Refining a minibinder against a bacterial HDOD domain protein

The starting design is a helical minibinder of 85 residues that rests its third and fourth helices against its target, a bacterial HDOD domain-containing protein, and lays its C-terminal tail among the target's aromatic side chains. All structures and effects on binding described here come from computation, and none has been measured.

Target sequence: MDAQTFFRKLDRIQEIPTLPTVALKVNKMLQDYDTSIKTLSKTIEKDQAMVSKILRLVNSAFYGFQSRINNIPHAVTILGFNTVRNAVISVSIIDTFSEKGAFEGFNVTDFWKHSVAVAVTSRYLAEKTRLAIPDESFVAGLLHDVGKVVLAQHFKEFFGQVWESMHKDDLSFYEAEKKLLPANHAQIGAHLAKRWHLPAGLIDAMRYHHAVRKTAYNLNLLISVHVADIIVNNYKIDPESESDFSVTHPEAVKLMAAELETVSDWFPNVSTEIESACDFFLEEGE

Starting design: SKEEYEYAKKLVRRILGYVLEAYKYAKSGDYKKAKGYLEKAKKEFEKEKDKIPPPLRKKLEEAFNEGDIKKLKRIALKWVYKQPY

Folding the sequences together gives this model.
């Protein structure tokens, strides 16, 4: 099966969740230069469950605001359109893809814990280096691996072949995909992100997080996710020893050398934030 | 086969147990005990290494020949606890 045939099959699967109607509308409205706070707020407020979750998210210690934000117009006024859009996307994606029923070796809860870990770490790196917008880096990190959920839930034979090869050939998931599949999880994730009308920078961060390209829209966002993913994966395996970051793209090493050299100094504090974020995002799922 | 991989996983987990003991004693300065546990790990490996997938077997064999407890720990942990993420 070639890649084109694979994506046509993917697009025909009705059971693959889509973003809630409110999230798609918000994304499209922010492509319109003239969108008003009032119009955006009214669109979000039609979904009362979404309103509650967004307000709790933006008021959480995770966003670090000192004033309580009590309504969507206030959130848009204080935080801006993009921050509120990113909150809508974050809540929508976790709700949409939290369901069980994946390949036996794939734990959906542990997958989302990893995705939140990368989201928090990517935001930290963006903030510390000032290379990317922290809220965008969080969303890019949260979404970077969503193509794996699609593979685990809807392409179980492909997922099983990759899983077997990871052990038999001692390969990473990405290396096994390149060997075995017509499309990899990064390409699948980018395809869904395009269908969801996400900005080109987020799409490219998802598409290239394993294969950094200097021509990507918003290269620095991509680098934040790339580095965060590597750090999270290495630290969870062996937090007491120095990790091997040799797979890090040279441009990322150039831009984030200090952070890579001092991971053991700062990552324990980020790990505390990861735990808090996981408690917020995953304990409230149904 | 699935049975072959489960057997290999149990085998590498046993080897890892001895490597972790060796690592623990090496860090505390008890190099005599560390060497003893490293030899136990090596004996388990040599006894049944044909049951270990060839790419992993090669990496473990090189690390054992070097006597590199830290490298052994990393290789075995990474393989035993592989995640699809």
């Amino acid at each position: 099966m070639d890649a084109q045939t694979f994506f046509r099959k993917l697009d025909r699967i009705q059971e693959i969740p889509t973003l809630p109607t409110v999230a798609l509308k918000v994304n499209k409205m922010l492509q319109d230069y003239d969108t008003s706070i009032k119009t955006l707020s009214k669109t979000i407020e039609k979904d009362q469950a979404m309103v509650s979750k967004i307000l709790r998210l933006v008021n959480s210690a995770f966003y670090g605001f000192q004033s309580r934000i009590n309504n969507i117009p206030h959130a848009v006024t204080i935080l801006g359109f993009n921050t509120v859009r990113n909150a809508v996307i974050s809540v929508s994606i976790i709700d949409t893809f939290s369901e069980k029923g994946a390949f036996e070796g794939f734990n959906v809860t542990d997958f989302w814990k990893h995705s939140v870990a990368v989201a928090v770490t990517s935001r930290y790196l963006a903030e510390k280096t000032r290379l990317a917008i922290p809220d965008e880096s969080f969303v890019a990190g949260l979404l970077h691996d969503v193509g794996k959920v699609v593979l685990a839930q809807h392409f179980k034979e492909f997922f099983g072949q990759v899983w077997e090869s990871m052990h038999k050939d001692d390969l990473s998931f990405y290396e096994a995909e390149k060997k075995l599949l017509p499309a990899n999880h990064a390409q699948i994730g980018a395809h869904l992100a395009k269908r969801w009308h996400l900005p080109a920078g987020l799409i490219d961060a998802m598409r290239y997080h394993h294969a950094v390209r200097k021509t990507a829209y918003n290269l620095n966002l991509l680098i934040s996710v790339h580095v965060a993913d590597i750090i999270v994966n290495n630290y969870k395996i062996d937090p007491e020893s120095e990790s091997d970051f040799s797979v890090t793209h040279p441009e990322a090493v150039k831009l984030m050398a200090a952070e890579l050299e001092t991971v053991s100094d700062w990552f324990p504090n980020v790990s505390t934030e990861i735990e808090s974020a996981c408690d917020f995002f995953l304990e409230e799922g149904e | 086969s699935k049975e072959e991989y489960e057997y290999a996983k149990k085998l590498v987990r046993r080897i890892l147990g001895y490597v972790l003991e060796a690592y623990k004693y090496a860090k505390s300065g008890d190099y005599k005990k560390a060497k003893g546990y490293l030899e136990k790990a090596k004996k388990e490996f040599e006894k049944e290494k044909d049951k270990i997938p060839p790419p992993l077997r090669k990496k473990l064999e090189e690390a054992f020949n070097e006597g590199d407890i830290k490298k052994l720990k990393r290789i075995a942990l990474k393989w035993v606890y592989k995640q699809p993420y």

Below, residues numbered up to 85 are the binder's, and those above 100 are the target's. In the tail, Pro84 sits against the target's Phe106, Phe159, Trp163 and Phe173, while Tyr85 meets Phe106, Asp110, Phe111 and His114. Nearby, Trp79 leans on the target's His167 and Asp170. Salt bridges link the binder's Lys59 and Lys82 to Asp170, and its Lys73 to Asp238. Each trial alters the incumbent, the best design so far, and is compared with it.

Trial 1 puts lysine in place of Glu62, in the third helix, and comes out about level in the prediction. Neither side chain keeps in touch with the target, which probably explains why reversing the charge matters so little. The starting design remains the incumbent.

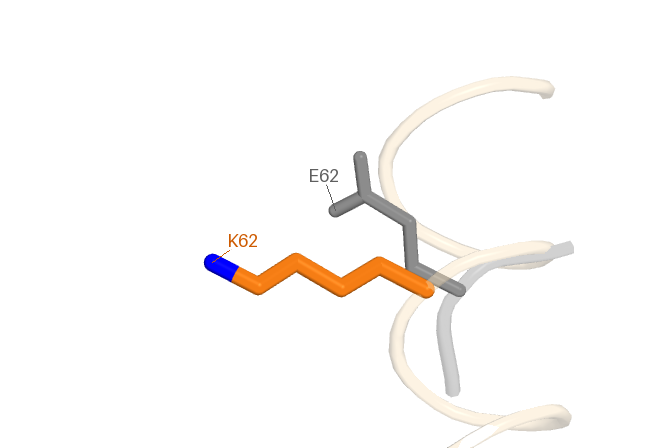
Lysine in place of Glu62, with the old side chain gray and the new one orange; target residues, blue in these close-ups, are too distant to appear here. Dashes in these pictures mark polar contacts in a single prediction; the discussion ignores those that don't recur across predictions.

Trial 2 combines proline in place of Lys2, alanine in place of Lys59, and phenylalanine in place of both Pro84 and Tyr85. It is predicted to weaken binding greatly and is dropped. The variant has no reliable placement on the target, so its contacts cannot be read. Alanine cannot form the salt bridge to Asp170, and both terminal residues of the tail change, but the blame cannot be assigned to any one replacement.

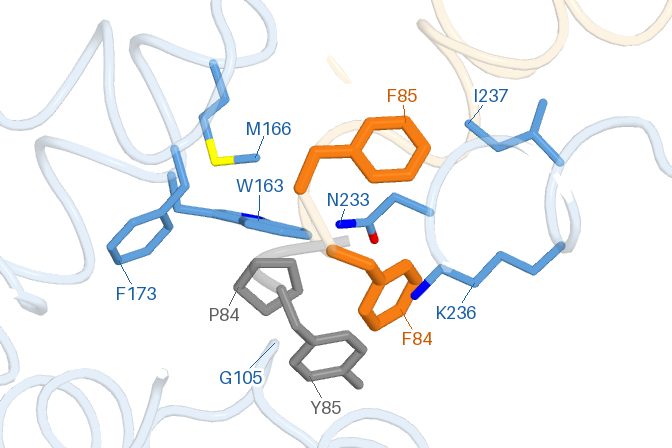
Phenylalanine in place of Pro84 and Tyr85, laid onto the earlier design's pose near the target's Trp163, Met166, Phe173 and Lys236.

With glutamate in place of Lys58, trial 3 leaves predicted binding essentially unchanged. This third-helix position makes no lasting contact with either charge, unlike its neighbor Lys59. The incumbent stays.

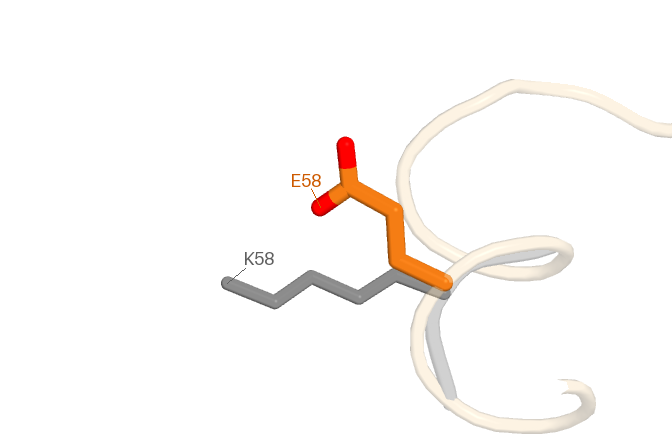
Glutamate in place of Lys58, with no target residue near enough to draw.

Trial 4, asparagine in place of Tyr81 in the fourth helix, comes out ahead in the prediction. The tyrosine has no consistent partner, whereas asparagine donates a hydrogen bond to the backbone of the target's Ile237. A short polar side chain seems better able to meet that backbone than a long ring. This variant becomes the incumbent.

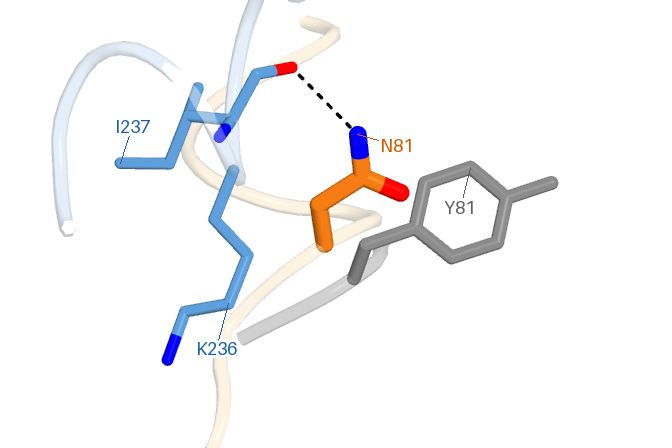
Asparagine in place of Tyr81, beside the target's Lys236 and Ile237.

Phenylalanine in place of Tyr23, in the first helix, makes no appreciable difference to the prediction in trial 5. The tyrosine only grazes the target's Glu240 and Glu242, and without the hydroxyl even that contact fades, apparently at little cost. The replacement is not kept.

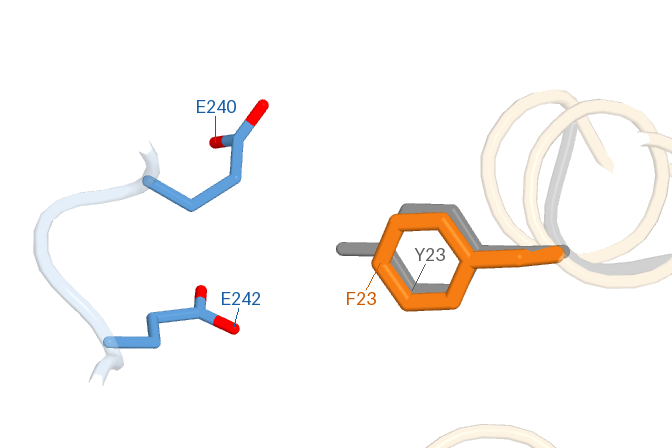
Phenylalanine in place of Tyr23, near the target's Glu240 and Glu242.

Trial 6 installs aspartate in place of Leu77 and is predicted to weaken binding. In the incumbent, this fourth-helix leucine rests against the target's Asp238, and the aspartate loses that contact. A shorter side chain covers less surface, and its negative charge is probably unwelcome beside another carboxylate. Leucine stays.

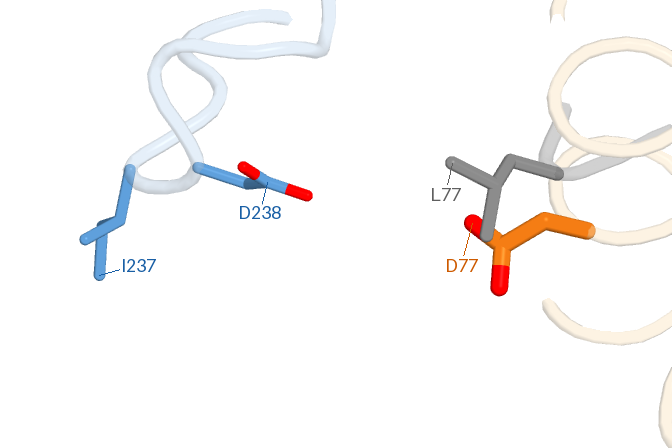
Aspartate in place of Leu77, next to the target's Ile237 and Asp238.

In trial 7, glutamate in place of Arg74, also in the fourth helix, finishes roughly even in the prediction. The arginine's contact with the target's Asp244 disappears, as does that of Lys78 with Ile237, while the binder's Lys27 gains a salt bridge to Glu242. These changes may offset one another, and the incumbent holds.

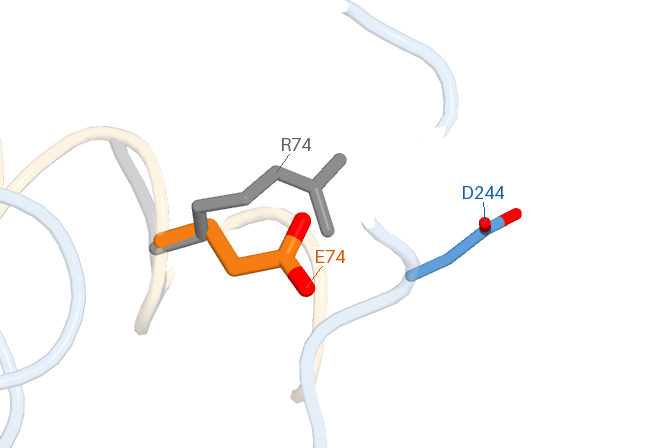
Glutamate in place of Arg74, near the target's Asp244.

Trial 8 tries isoleucine in place of Tyr5, in the first helix, and is predicted to strengthen binding. The tyrosine touches the target's His167 and hydrogen-bonds to it. Isoleucine lies against Trp163 and Glu164 as well as His167, and the binder's Lys9, a helical turn away, takes over the hydrogen bond. A compact aliphatic side chain appears to fit this helical face better than the ring does. The variant is the new incumbent.

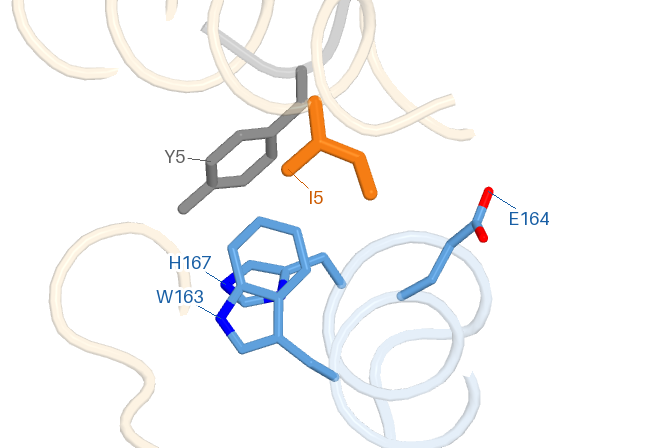
Isoleucine in place of Tyr5, against the target's Trp163, Glu164 and His167.

Trial 9 brings tyrosine in place of Lys2, leucine in place of both Pro53 and Lys78, and tryptophan in place of Tyr85. It comes out far behind in the prediction and is discarded. Position 2 still touches the target's Trp163 but loses a salt bridge to Glu104. The leucines preserve the contacts with Lys168 and Ile237, and Pro55 now reaches Lys168 too. Tryptophan keeps the tyrosine's neighbors but loses a backbone hydrogen bond to Lys236. The missing polar links may contribute, though they do not obviously explain so large a drop, and no replacement is isolated.

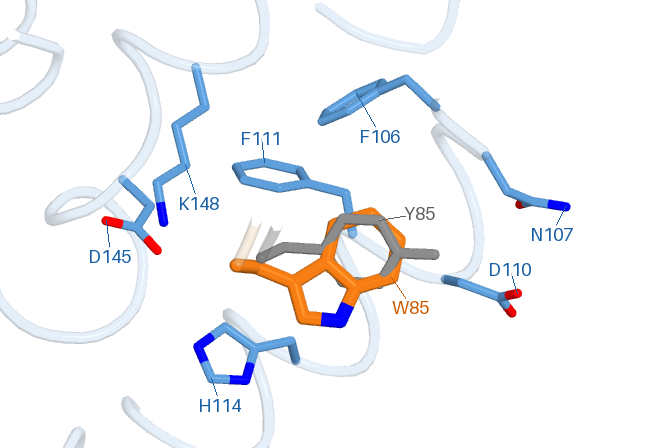
Tryptophan in place of Tyr85, among the target's Phe106, Asp110, Phe111 and His114.

Trial 10 has tryptophan in place of Ile5, asparagine in place of Tyr37, lysine in place of Pro55 and glutamate in place of Lys58. Together they are predicted to weaken binding. Tryptophan retains the target's His167 but not Trp163 or Glu164, and Tyr85 slips off Phe106, although Lys59 gains contact with Asp170. Position 55 still meets Asp169, while positions 37 and 58 stay clear of the target. The bulky ring is a plausible suspect, but it is not tested alone. The incumbent is unchanged.

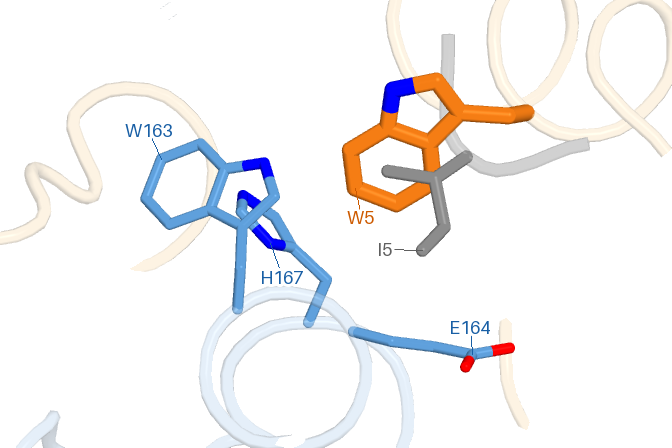
Tryptophan in place of Ile5, by the target's Trp163, Glu164 and His167.

Leucine in place of Ile5 comes out about level in the prediction in trial 11. Like tryptophan, it touches only the target's His167, and Lys9 loses its hydrogen bond there. Those lost contacts therefore seem dispensable, and a medium-sized aliphatic side chain may matter more than its exact reach. Isoleucine is retained.

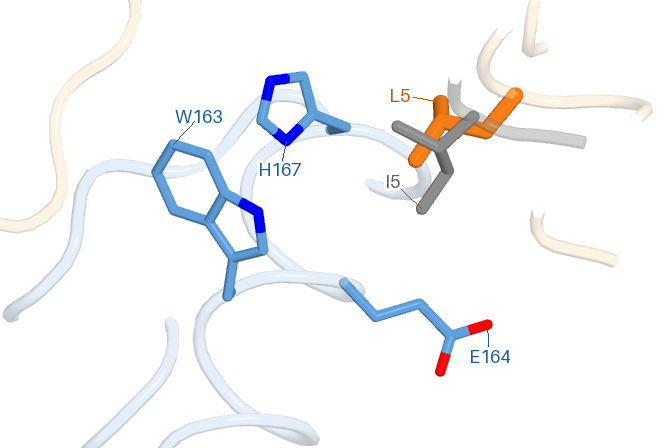
Leucine in place of Ile5, facing the target's Trp163, Glu164 and His167.

Trial 12 joins lysine in place of Ser1, tryptophan in place of Ile5, asparagine in place of Leu77 and histidine in place of Pro84. Predicted binding weakens sharply, and the variant is set aside. Its position on the target is too uncertain to show new contacts. In the incumbent, the backbone of Ser1 hydrogen-bonds to the target's Glu164, and the other replaced residues all supply nonpolar contact. Polar groups at 77 and 84 could fit poorly, but the effects cannot be separated.

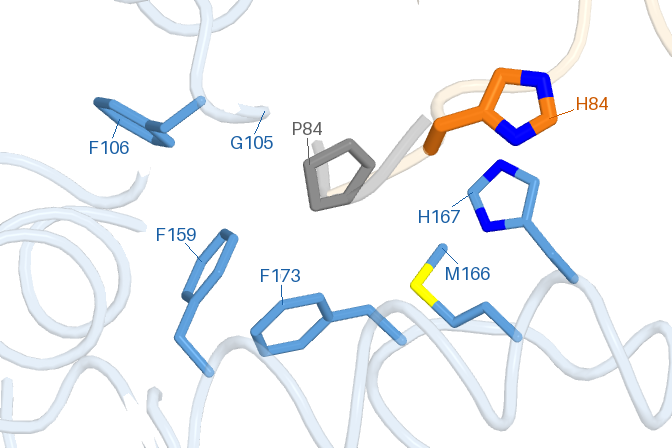
Histidine in place of Pro84, near the target's Phe106, Phe159, Met166 and Phe173.

Valine in place of Lys78, in trial 13, is predicted to leave binding much as it is. Both side chains touch the target's Ile237 from the fourth helix, suggesting that this contact needs a little hydrocarbon and no particular charge. The incumbent stands.

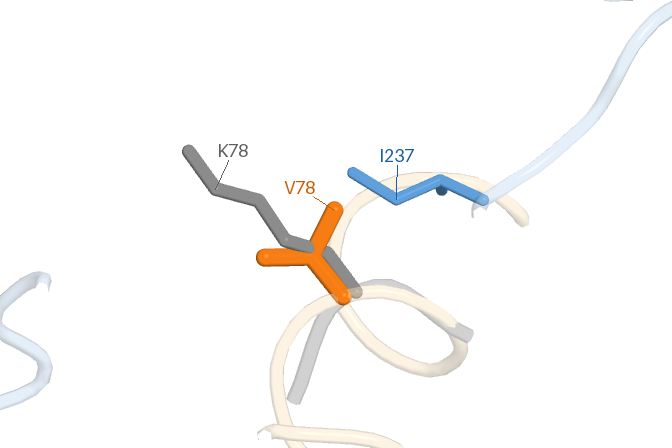
Valine in place of Lys78, against the target's Ile237.

Trial 14 uses valine in place of both Pro55 and Leu72, arginine in place of Lys78 and isoleucine in place of Pro84. The combination comes out ahead in the prediction. Val55 keeps the contact with the target's Asp169, position 72 remains off the interface, and Arg78 only brushes Ile237. Ile84 holds on to Phe106, Phe159 and the backbone hydrogen bond to Lys148, while trading Phe173 for Met166.

Around it, Gln83 gains a hydrogen bond to the target's Lys236, and Asn81 recovers its bond to Ile237, which had lapsed in the incumbent. Pro53 leaves Lys168, and Tyr85 gives up its backbone bond to Lys236. A reseated tail may explain the gain, but no single replacement can take the credit. All four pass into the new incumbent.

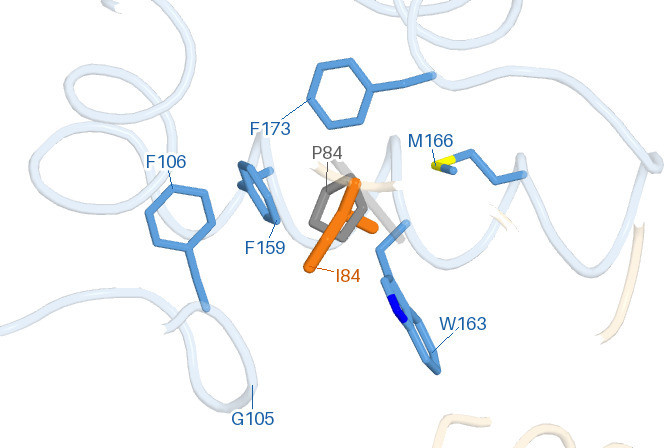
Isoleucine in place of Pro84, among the target's Phe106, Phe159, Trp163, Met166 and Phe173.

With lysine in place of Tyr85, trial 15 comes out behind in the prediction. Lysine still reaches the target's Asp110 and His114 and keeps a backbone bond to Lys148. It loses the ring's contacts with Phe106 and Phe111 and its hydrogen bonds to the backbone of Gly105 and Asn107. Asn81 and Gln83 also lose their hydrogen bonds, though Ile84 and Pro53 gain some contact. The site seems to prefer a ring with a polar tip to a positive charge, even beside an aspartate. Tyrosine stays.

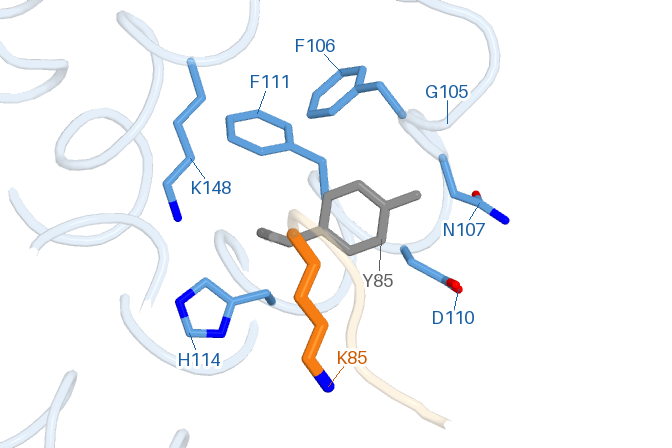
Lysine in place of Tyr85, by the target's Gly105, Phe106, Asn107, Asp110, Phe111 and His114.

Trial 16, serine in place of Trp79 in the fourth helix, is predicted to weaken binding. The indole covers the target's His167 and Asp170 and hydrogen-bonds to the backbone of His167, and serine does neither. Lys9 also lets go of His167, and Lys82 no longer lies against Asp170, so the tryptophan probably supports its neighbors too. The incumbent is kept.

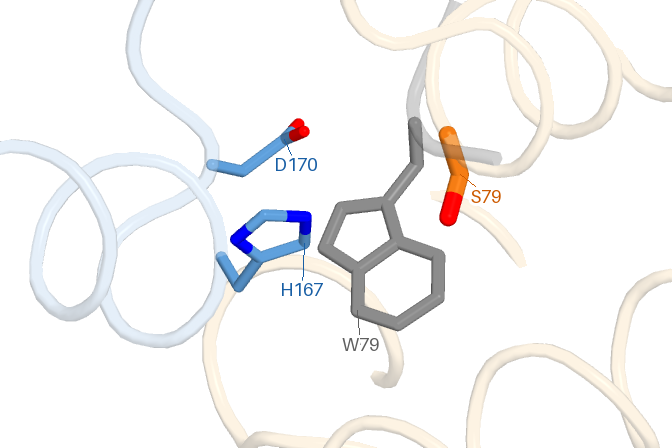
Serine in place of Trp79, opposite the target's His167 and Asp170.

The best design overall is that of trial 14, which comes out far ahead of the start in the prediction and has a confidently modelled interface. It carries Ile5, Val55, Val72, Arg78, Asn81 and Ile84.

Final design: SKEEIEYAKKLVRRILGYVLEAYKYAKSGDYKKAKGYLEKAKKEFEKEKDKIPPVLRKKLEEAFNEGDIKKVKRIALRWVNKQIY

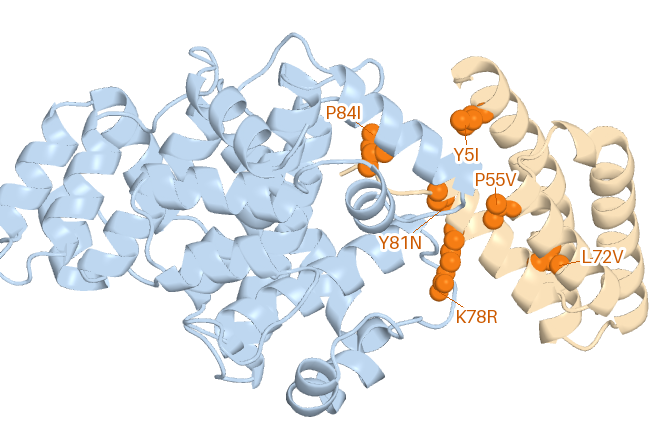
The final complex, with the target pale blue, the binder pale orange and the side chains that differ from the start as orange spheres.

Against this target, the predictions favor a binder that seats Tyr85 by Phe106 and Phe111, with its hydroxyl at the loop backbone, and a nonpolar residue such as Ile84 against Phe106, Phe159 and Met166. Around the target's His167, they favor the large, hydrogen-bonding Trp79 and isoleucine or leucine at position 5. Along Ile237 and Asp238, they favor the short amide of Asn81 and the hydrocarbon of Leu77. The best model also pairs binder lysines with the target's Asp170, Asp238 and Glu242, though these pairs are not tested singly.

The predictions disfavor aspartate at binder position 77, serine at 79 and lysine at 85. Tryptophan at 5, phenylalanine or histidine at 84, and phenylalanine or tryptophan at 85 warrant caution, but appear only in combinations that fall behind. The single replacements tried at 23, 58, 62, 74 and 78 offer little predicted gain or loss.